# Side-chain changes in a minibinder against meiotic nuclear division protein 1 homolog

The target was meiotic nuclear division protein 1 homolog.

Target sequence: MAKRKGLSLDDKRQKIMQIFAEKQEFFQLKEIEVLAKKEKGLNPMQVKDLVQSLVDDDMIDMEKVGISSYYWAFRSKLSAKKKLKLDTVKGNLKELEEKEKILKSRLESSKISREECEERDKISEEIEEKSLKVASIQKELEELKDSDPSLWEEREEEIKLALTAANRWTDNIFSLVSWCKSKFNMEEKSLNDAFGIPEDLDYVEN

Starting binder sequence: SFEKIKILVKLYEYYIKALKKAMKSFKEMKEIEKKEKERGKKDEEDEKEKKELEKELKEDLEDLKYLLERGDRLYKKIQ

Modelled complex:
């Protein structure tokens, strides 16, 4: 089969995801177009459709603020996609290992027939191919491992600090609404609707 | 401006979502650790789940730091 020049649609989508993973920033479409051309060599005219496809697949988030649209990707969402892929790969590995076990058992049974046959050569070649794929999957699995549960106390403190910060932000939002209410003589409900503040805005509990 | 306040509220919503997720992951890790202590043995599936929860927690905490810095900077500009 002749090798295709250029990037597939999936390859282009992955390059855009790399921009979000590397930069960890909120972007407007034009900023993504500049970065895609400059850093990934993508045609800026294709970026709008590529970004929309990623939004449609829930790989990045989009929010409309006024007339502007903003895009970003959370690290936790990117990891969930990797975990889903990892789980799929693990499932395929287990299935291939089970098939290998069955084929080896059949190979031993066919030894009794004393026939060297094309099927036996085919099975041996398939075993070698799957063994190479298993090794490749194991390497990919090893690269995805990154955990240290010994940091448990540090994680607890980080959560405690994050909770304190969340409640500070709740106070900041109340203060902004109060200021706008006084300055612009507007009702609190109208301001909450305008800012997108949920009616059940409250402090976060531990 | 009102646009900046809307963005701040949106950052807050994402922050709260990530925080609740991190708190849940941490709580689940603590429950697994308590169960292992009571039994005196480690279960292979529980250790695997605990590692996955730690990874999710670490990444949520990184998102929280990012959102906090951006939101605090934006709040200063509104004032």
């Amino acid at each position: 089969m002749a090798k295709r020049k250029g990037l597939s649609l999936d390859d282009k989508r992955q390059k855009i995801m790399q921009i979000f993973a590397e930069k960890q920033e909120f972007f407007q479409l034009k900023e993504i177009e500049v970065l895609a051309k400059k850093e990934k060599g993508l045609n800026p005219m294709q970026v709008k459709d590529l970004v929309q496809s990623l939004v449609d697949d829930d790989m990045i988030d989009m929010e409309k603020v006024g007339i502007s649209s903003y895009y970003w990707a959370f690290r936790s969402k990117l990891s969930a996609k990797k975990k889903l892929k990892l789980d799929t790969v693990k499932g395929n590995l287990k299935e291939l290992e089970e098939k290998e076990k069955i084929l080896k058992s059949r190979l031993e049974s066919s030894k009794i027939s004393r026939e060297e046959c094309e099927e036996r050569d085919k099975i041996s070649e398939e075993i070698e191919e799957k063994s190479l794929k298993v090794a490749s999957i194991q390497k990919e699995l090893e690269e995805l491992k990154d955990s240290d549960p010994s940091l448990w106390e540090e994680r607890e403190e980080e959560i405690k600090l994050a909770l304190t910060a969340a409640n500070r932000w709740t106070d900041n939002i109340f203060s902004l609404v109060s200021w706008c209410k006084s300055k612009f003589n507007m009702e609190e409900k109208s301001l909450n609707d305008a800012f997108g503040i949920p009616e059940d805005l409250d402090y976060v509990e531990n | 401006s009102f646009e900046k306040i809307k963005i701040l509220v949106k950052l807050y919503e994402y922050y709260i979502k990530a925080l609740k997720k991190a708190m849940k992951s941490f709580k689940e890790m603590k429950e697994i650790e308590k169960k292992e202590k009571e039994r005196g043995k480690k279960d292979e599936e529980d250790e695997k789940e605990k590692k996955e929860l730690e990874k999710e927690l670490k990444e949520d905490l990184e998102d929280l730091k990012y959102l906090l810095e951006r939101g605090d900077r934006l709040y200063k500009k509104i004032q």

Nothing was measured in the laboratory: every structure was computed, and each effect was judged from the predicted interface.

## 1. Candidate I5L/L8Y/F26N/K48L

In the starting binder, I5 touched target F195, L8 grazed L176, F26 lay against W152, R155, E156 and I159, and K48 sat near the like-charged K90. Predicted binding was essentially unchanged, and the starting sequence remained the working design. Y8 hydrogen-bonded to target W169 and N172, while N26 bonded to R155 and E156 but left W152. New polar contacts may have offset the lost aromatic packing.

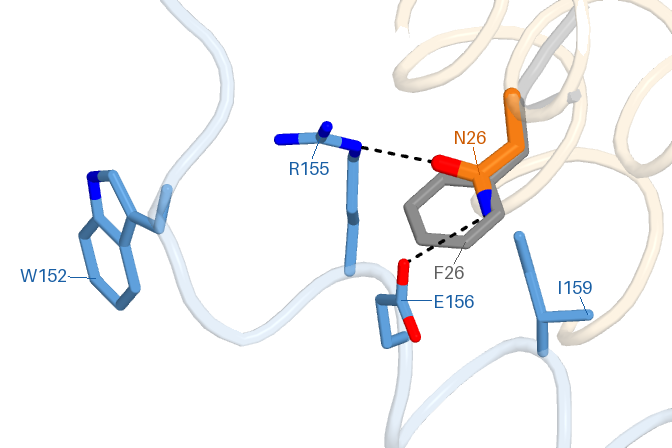
F26N, with the old side chain in gray, the new one in orange and target W152, R155, E156 and I159 in blue. Throughout, dashed lines are the polar contacts of just the one model drawn; only those that persist from model to model count as bonds in the text.

## 2. Candidate M23Q/Y66M/R70Q

Binder M23 touched target N206, Y66 hydrogen-bonded to the backbone of Q24 and F26, and R70 formed a salt bridge with E25. The candidate performed about equally in silico and was not kept. M66 and Q70 lost those polar bonds but still contacted the target's Q24–F26 loop, suggesting that the bonds were dispensable.

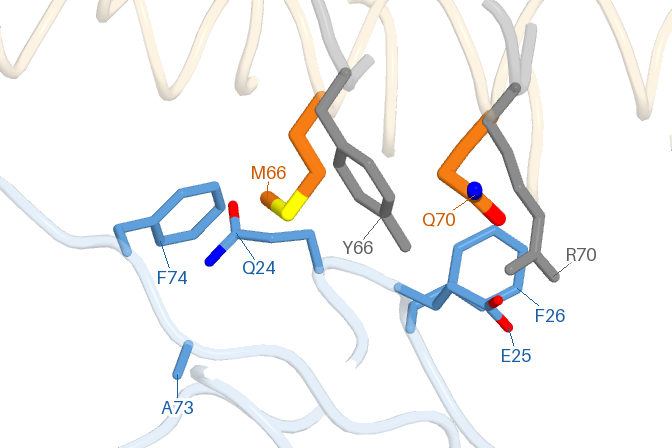
Y66M/R70Q beside target Q24, E25, F26 and F74.

## 3. Candidate I7F/E54D/K55E/L68D

Binder I7 touched only target V65, E54 paired with R155, K55 brushed D146, and L68 rested on A165 and W169. The modelled interface improved, and this became the working design. F7 reached target F26, Y70 and W72 as well as V65, D54 kept the R155 salt bridge, and D68 formed one with R168. Filling an aromatic pocket and pairing an arginine could both have helped, though neither was tested alone.

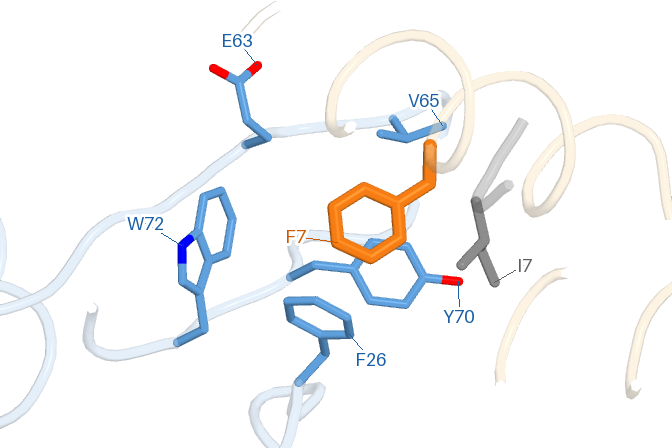
I7F among target F26, V65, Y70 and W72.

## 4. Candidate E3D/F7Y/L11Q/R70Q

Binder E3 hydrogen-bonded to target I67 and S68, F7 occupied the aromatic pocket, L11 touched F26 and W169, and R70 paired with E25. Predicted binding was reduced, so the changes were dropped. D3 lost its hydrogen bonds, Y7 no longer met target W72, and Q11 made little contact. Added polarity at positions 7 and 11 probably suited this hydrophobic surface poorly.

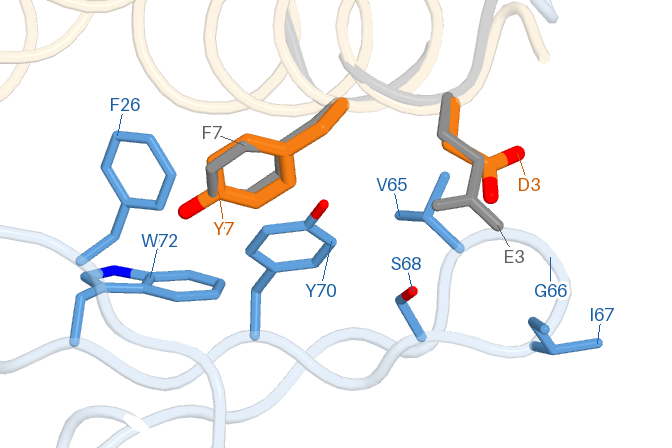
E3D/F7Y with target F26, V65, I67, S68, Y70 and W72.

## 5. Candidate A22G/K30N/D63E/E69S

Binder A22 grazed target I159, K30 touched W152, and E69 paired with R75. D63 hydrogen-bonded to the target backbone at R75 and S76 and to the S76 side chain. This candidate underperformed in silico and was set aside. Binder E63 kept contact with target F74 but made none of those hydrogen bonds, and S69 lost the salt bridge. Glutamate may have been too long for the site, although glycine could also have destabilized the first helix.

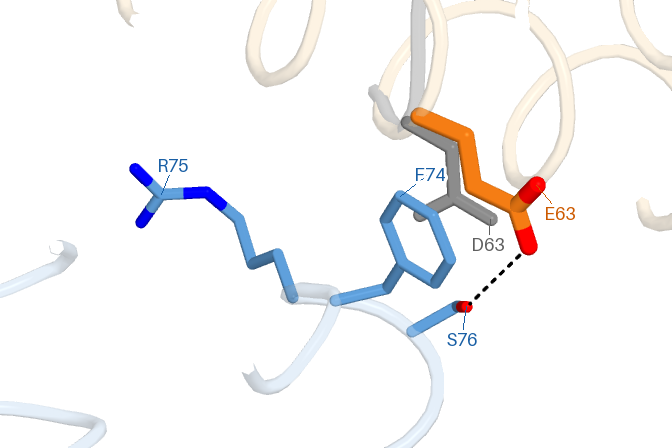
D63E next to target F74, R75 and S76.

## 6. Candidate E59D/Y66M/R70Q/D72E

Binder E59 touched target S76, Y66 lay across Q24, F26, W72, F74 and R75, R70 paired with E25, and D72 scarcely reached R168. The modelled interaction got stronger, and all four changes were carried forward. D59 hydrogen-bonded to target S79, M66 covered the Q24–F26 loop and F74, and the longer E72 formed a salt bridge with R168. Since Y66M/R70Q had appeared in the neutral candidate 2, the acidic changes seem the likelier contributors, though the surrounding sequence differed.

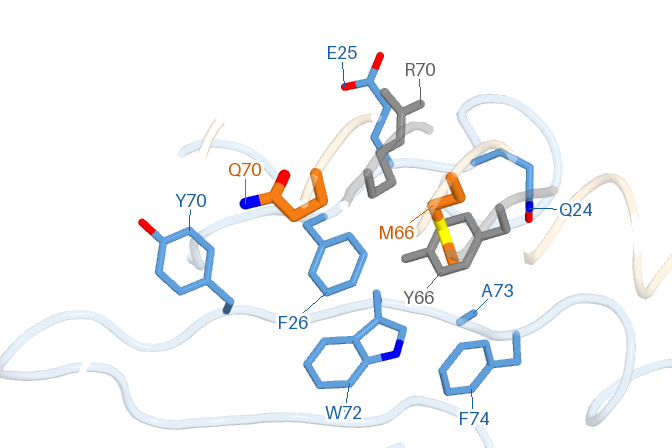
Y66M/R70Q with target Q24, E25, F26, W72 and F74.

## 7. Candidate V9F/Y14I/D59Y

Binder V9 touched target I197, Y14 met W72 and F74, and D59 bonded to S79. Predicted binding stayed about level, leaving the working design in place. F9 extended to target I173, G196 and P198, I14 retained only F74, and Y59 bonded to the L144 backbone instead of S79. Either gains and losses cancelled or these positions were tolerant.

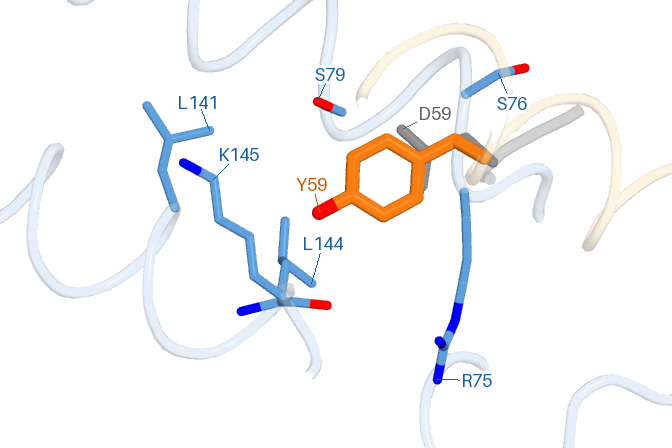
D59Y near target R75, S76, S79 and L144.

## 8. Candidate F2I/E3Y/F7L/Q70L

Binder F2 sat against target F184, M186 and F195, E3 bonded to the G66 backbone, F7 filled the aromatic pocket, and Q70 touched F26. The candidate was predicted to bind more weakly and was discarded. I2 kept only target F195 and L7 only V65 and Y70, while binder K10 lost its salt bridge to target E63. The smaller aliphatic side chains probably could not span the surfaces that the phenylalanines had covered.

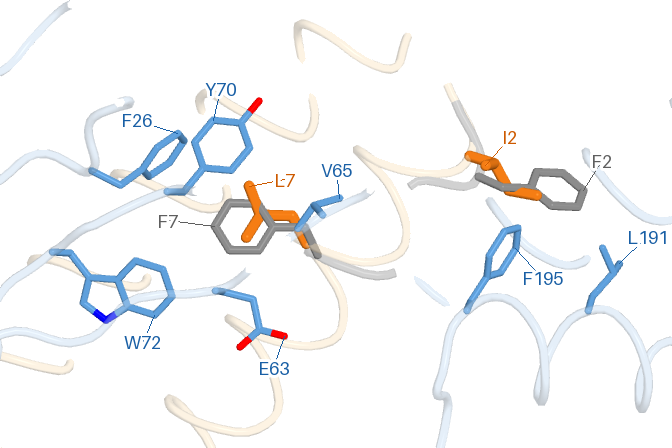
F2I/F7L with target F26, V65, Y70, W72, L191 and F195.

## 9. Candidate L19V/F26I/E33F/M66Q

Binder L19 touched target A162 and L163, F26 and E33 shared W152, and M66 spanned the Q24–F26 loop and F74. The modelled interface deteriorated, and nothing was retained. Although F33 added target P149, V19 lost A162, I26 lost R155, and Q66 engaged only Q24. Thinner hydrophobic packing at several sites was a plausible cause.

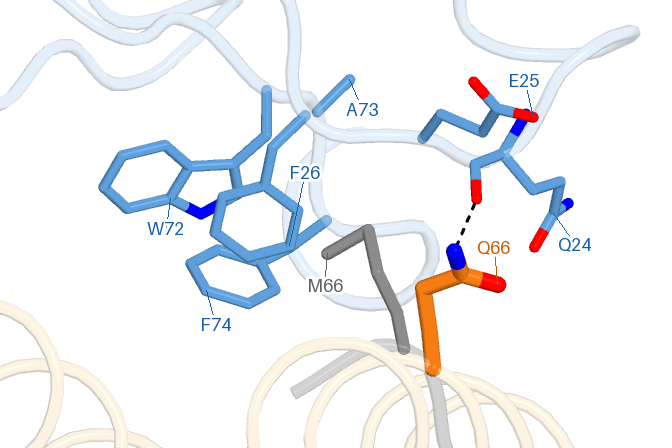
M66Q beside target Q24, E25, F26 and F74.

## 10. Candidate K10E/K21R/L57F

Binder K10 formed a salt bridge with target E63, K21 brushed S76, and L57 lay against R155 and I159. Predicted binding showed no clear shift, so the working design stood. E10 now faced a like charge, R21 hydrogen-bonded to target S76, and F57 kept the leucine's partners. The salt bridge appeared inessential, unless the new hydrogen bond compensated for it.

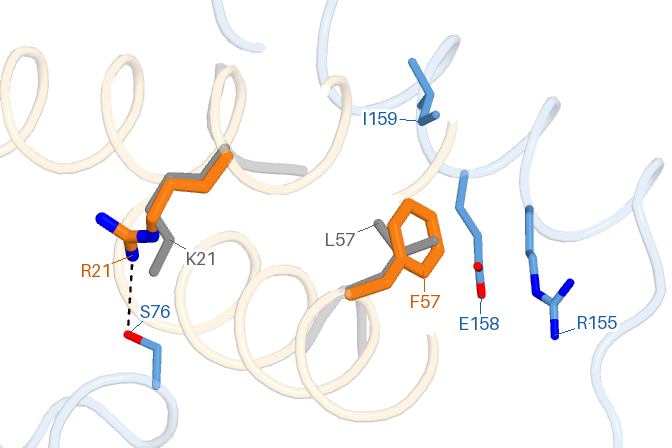
K21R/L57F with target S76, R155, E158 and I159.

## 11. Candidate Y14E/M66K/G71A

Binder Y14 contacted target W72 and F74, M66 covered the Q24–F26 loop and F74, and G71 lay just within reach of W169. The modelled interaction got weaker, and the candidate was dropped. A71 settled against target W169, but E14 lost W72 and K66 only skimmed the loop. Placing charges against this largely aromatic patch probably outweighed any benefit from alanine.

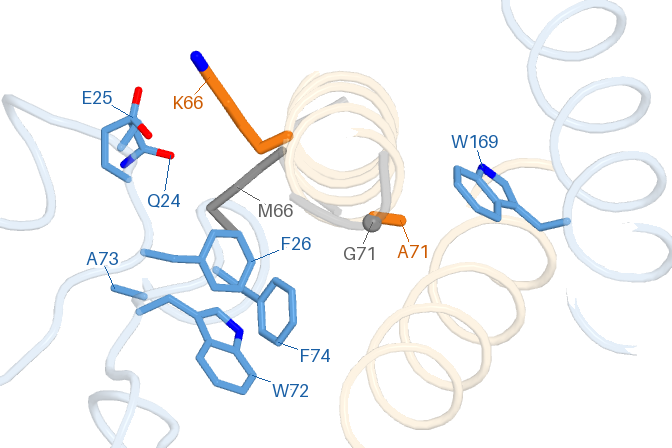
M66K/G71A with target Q24, F26, F74 and W169.

## 12. Candidate F7I/M66Y/Q70R/E72D

These changes restored four starting residues. Binder F7 had filled the aromatic pocket, M66 and Q70 had touched target F26, and E72 had paired with R168. Predicted binding was greatly reduced, and the working design was kept. I7 lost target E63 and W72, Y66 touched only Q24, and D72 lost the R168 salt bridge, although R70 regained its own with E25. The large drop probably reflected several contacts weakening together.

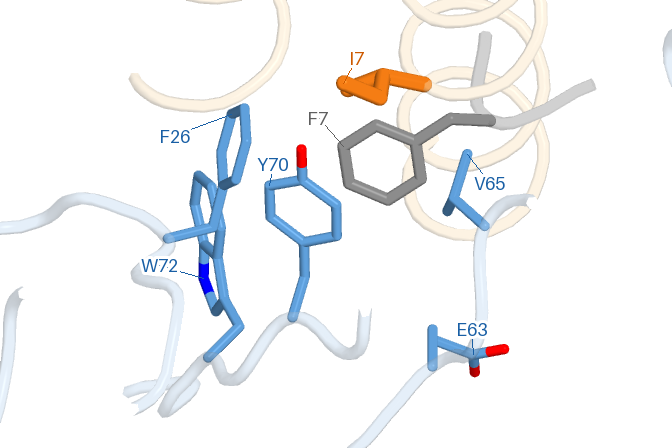
F7I among target F26, E63, V65, Y70 and W72.

## 13. Candidate K4R/V9I/Y12A/K51N

Binder K4 grazed target V65, V9 touched I197, and K51 had no stable partner. Y12 lay against target W169, I173 and L201 and hydrogen-bonded to T170. The candidate roughly matched the working design in silico and was not adopted. A12 gave up nearly all the tyrosine's contacts, while I9 added target I173 and F195. Either that compensated, or Y12 mattered less than its contacts implied.

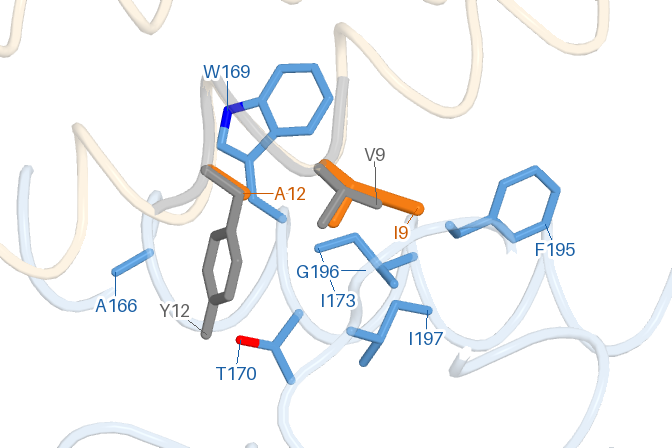
V9I/Y12A near target W169, T170, I173, F195 and I197.

## 14. Candidate Y12R/K58E/L74I

Binder Y12 occupied the site around target T170, K58 sat near the like-charged R155 and bonded to the D148 backbone, and L74 made no lasting contact. Predicted binding was effectively unchanged, and the changes were not kept. R12 preserved the tyrosine's contacts and added a bond to the target's D202 backbone, while E58 paired with R155. The contacts did not explain why these additions brought no gain.

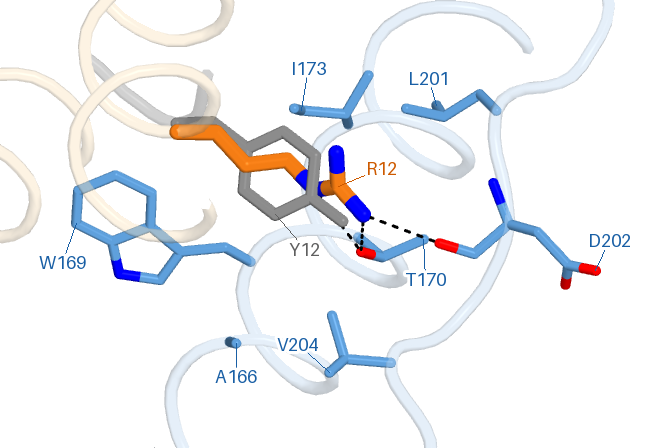
Y12R with target W169, T170, I173, L201 and D202.

## 15. Candidate E55L/E62Q/M66W/Q70L

Binder E55 had no consistent partner, E62 touched target R75, M66 spanned the Q24–F26 loop and F74, and Q70 met F26. The candidate underperformed in silico and was rejected. Q62 and L70 kept the same partners, but W66 contacted only target Q24, and binder K10 lost its salt bridge. The rigid indole may have fitted this surface less well than flexible methionine.

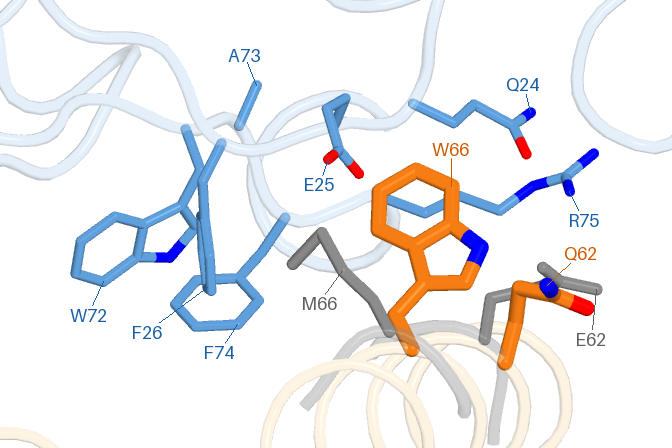
E62Q/M66W beside target Q24, F26, F74 and R75.

## 16. Candidate K4N/E13D/G71L

All three binder residues made only glancing contacts: K4 with target V65, E13 with G196 and P198, and G71 with W169. The candidate was predicted to bind more tightly and became the working design. L71 packed against target W169, whereas N4 remained marginal and D13 had no steady partner. Leucine was the likeliest contributor, since it covered the tryptophan and favors a helix more than glycine does, but its effect was not isolated.

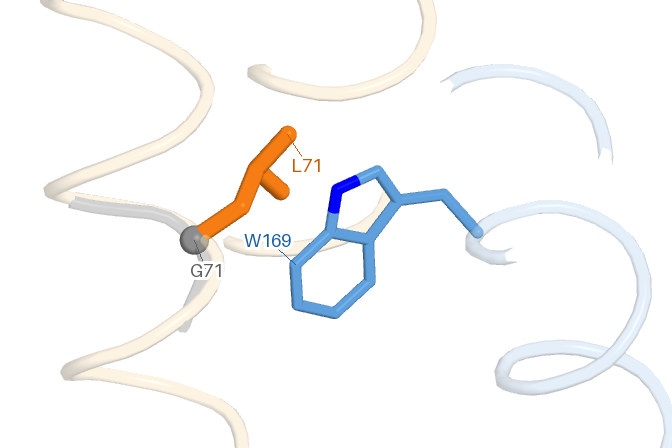
G71L beside target W169.

## The final design and what the predictions favored

Candidate 16 was the best design overall and far outperformed the start in silico, with a confidently predicted interface. It carried K4N/I7F/E13D/E54D/K55E/E59D/Y66M/L68D/R70Q/G71L/D72E.

Final binder sequence: SFENIKFLVKLYDYYIKALKKAMKSFKEMKEIEKKEKERGKKDEEDEKEKKELDEELKDDLEDLKMLDEQLERLYKKIQ

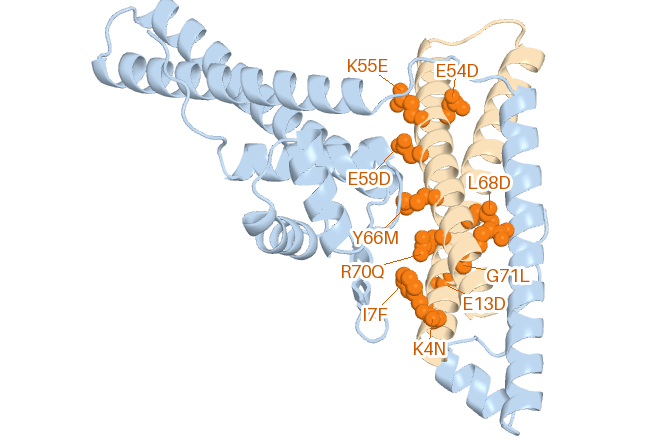
The final complex, with the target in pale blue, the binder in pale orange and side chains that differ from the start as orange spheres.

Because changes always came in groups, preferences at single positions remain inferences. On the binder's first helix, the predictions favored phenylalanine at position 7, in the pocket formed by target F26, V65, Y70 and W72. They also favored keeping binder F2 against target F184, M186 and F195, along with the hydrophobic L11 and L19.

On the second helix, they favored methionine at 66 across the target's Q24–F26 loop and F74, the short aspartate at 63 for the R75–S76 backbone, and leucine at 71 against W169, flanked by D68 and E72 pairing with target R168.

Binder positions 9, 10, 12, 57 and 58 tolerated substitution, and extra polar bonds did not reliably improve predicted binding. The predictions argued against smaller or more polar residues at 2, 7 and 11, glutamate at 14 or 63, and glutamine, lysine or a bulky aromatic in place of M66.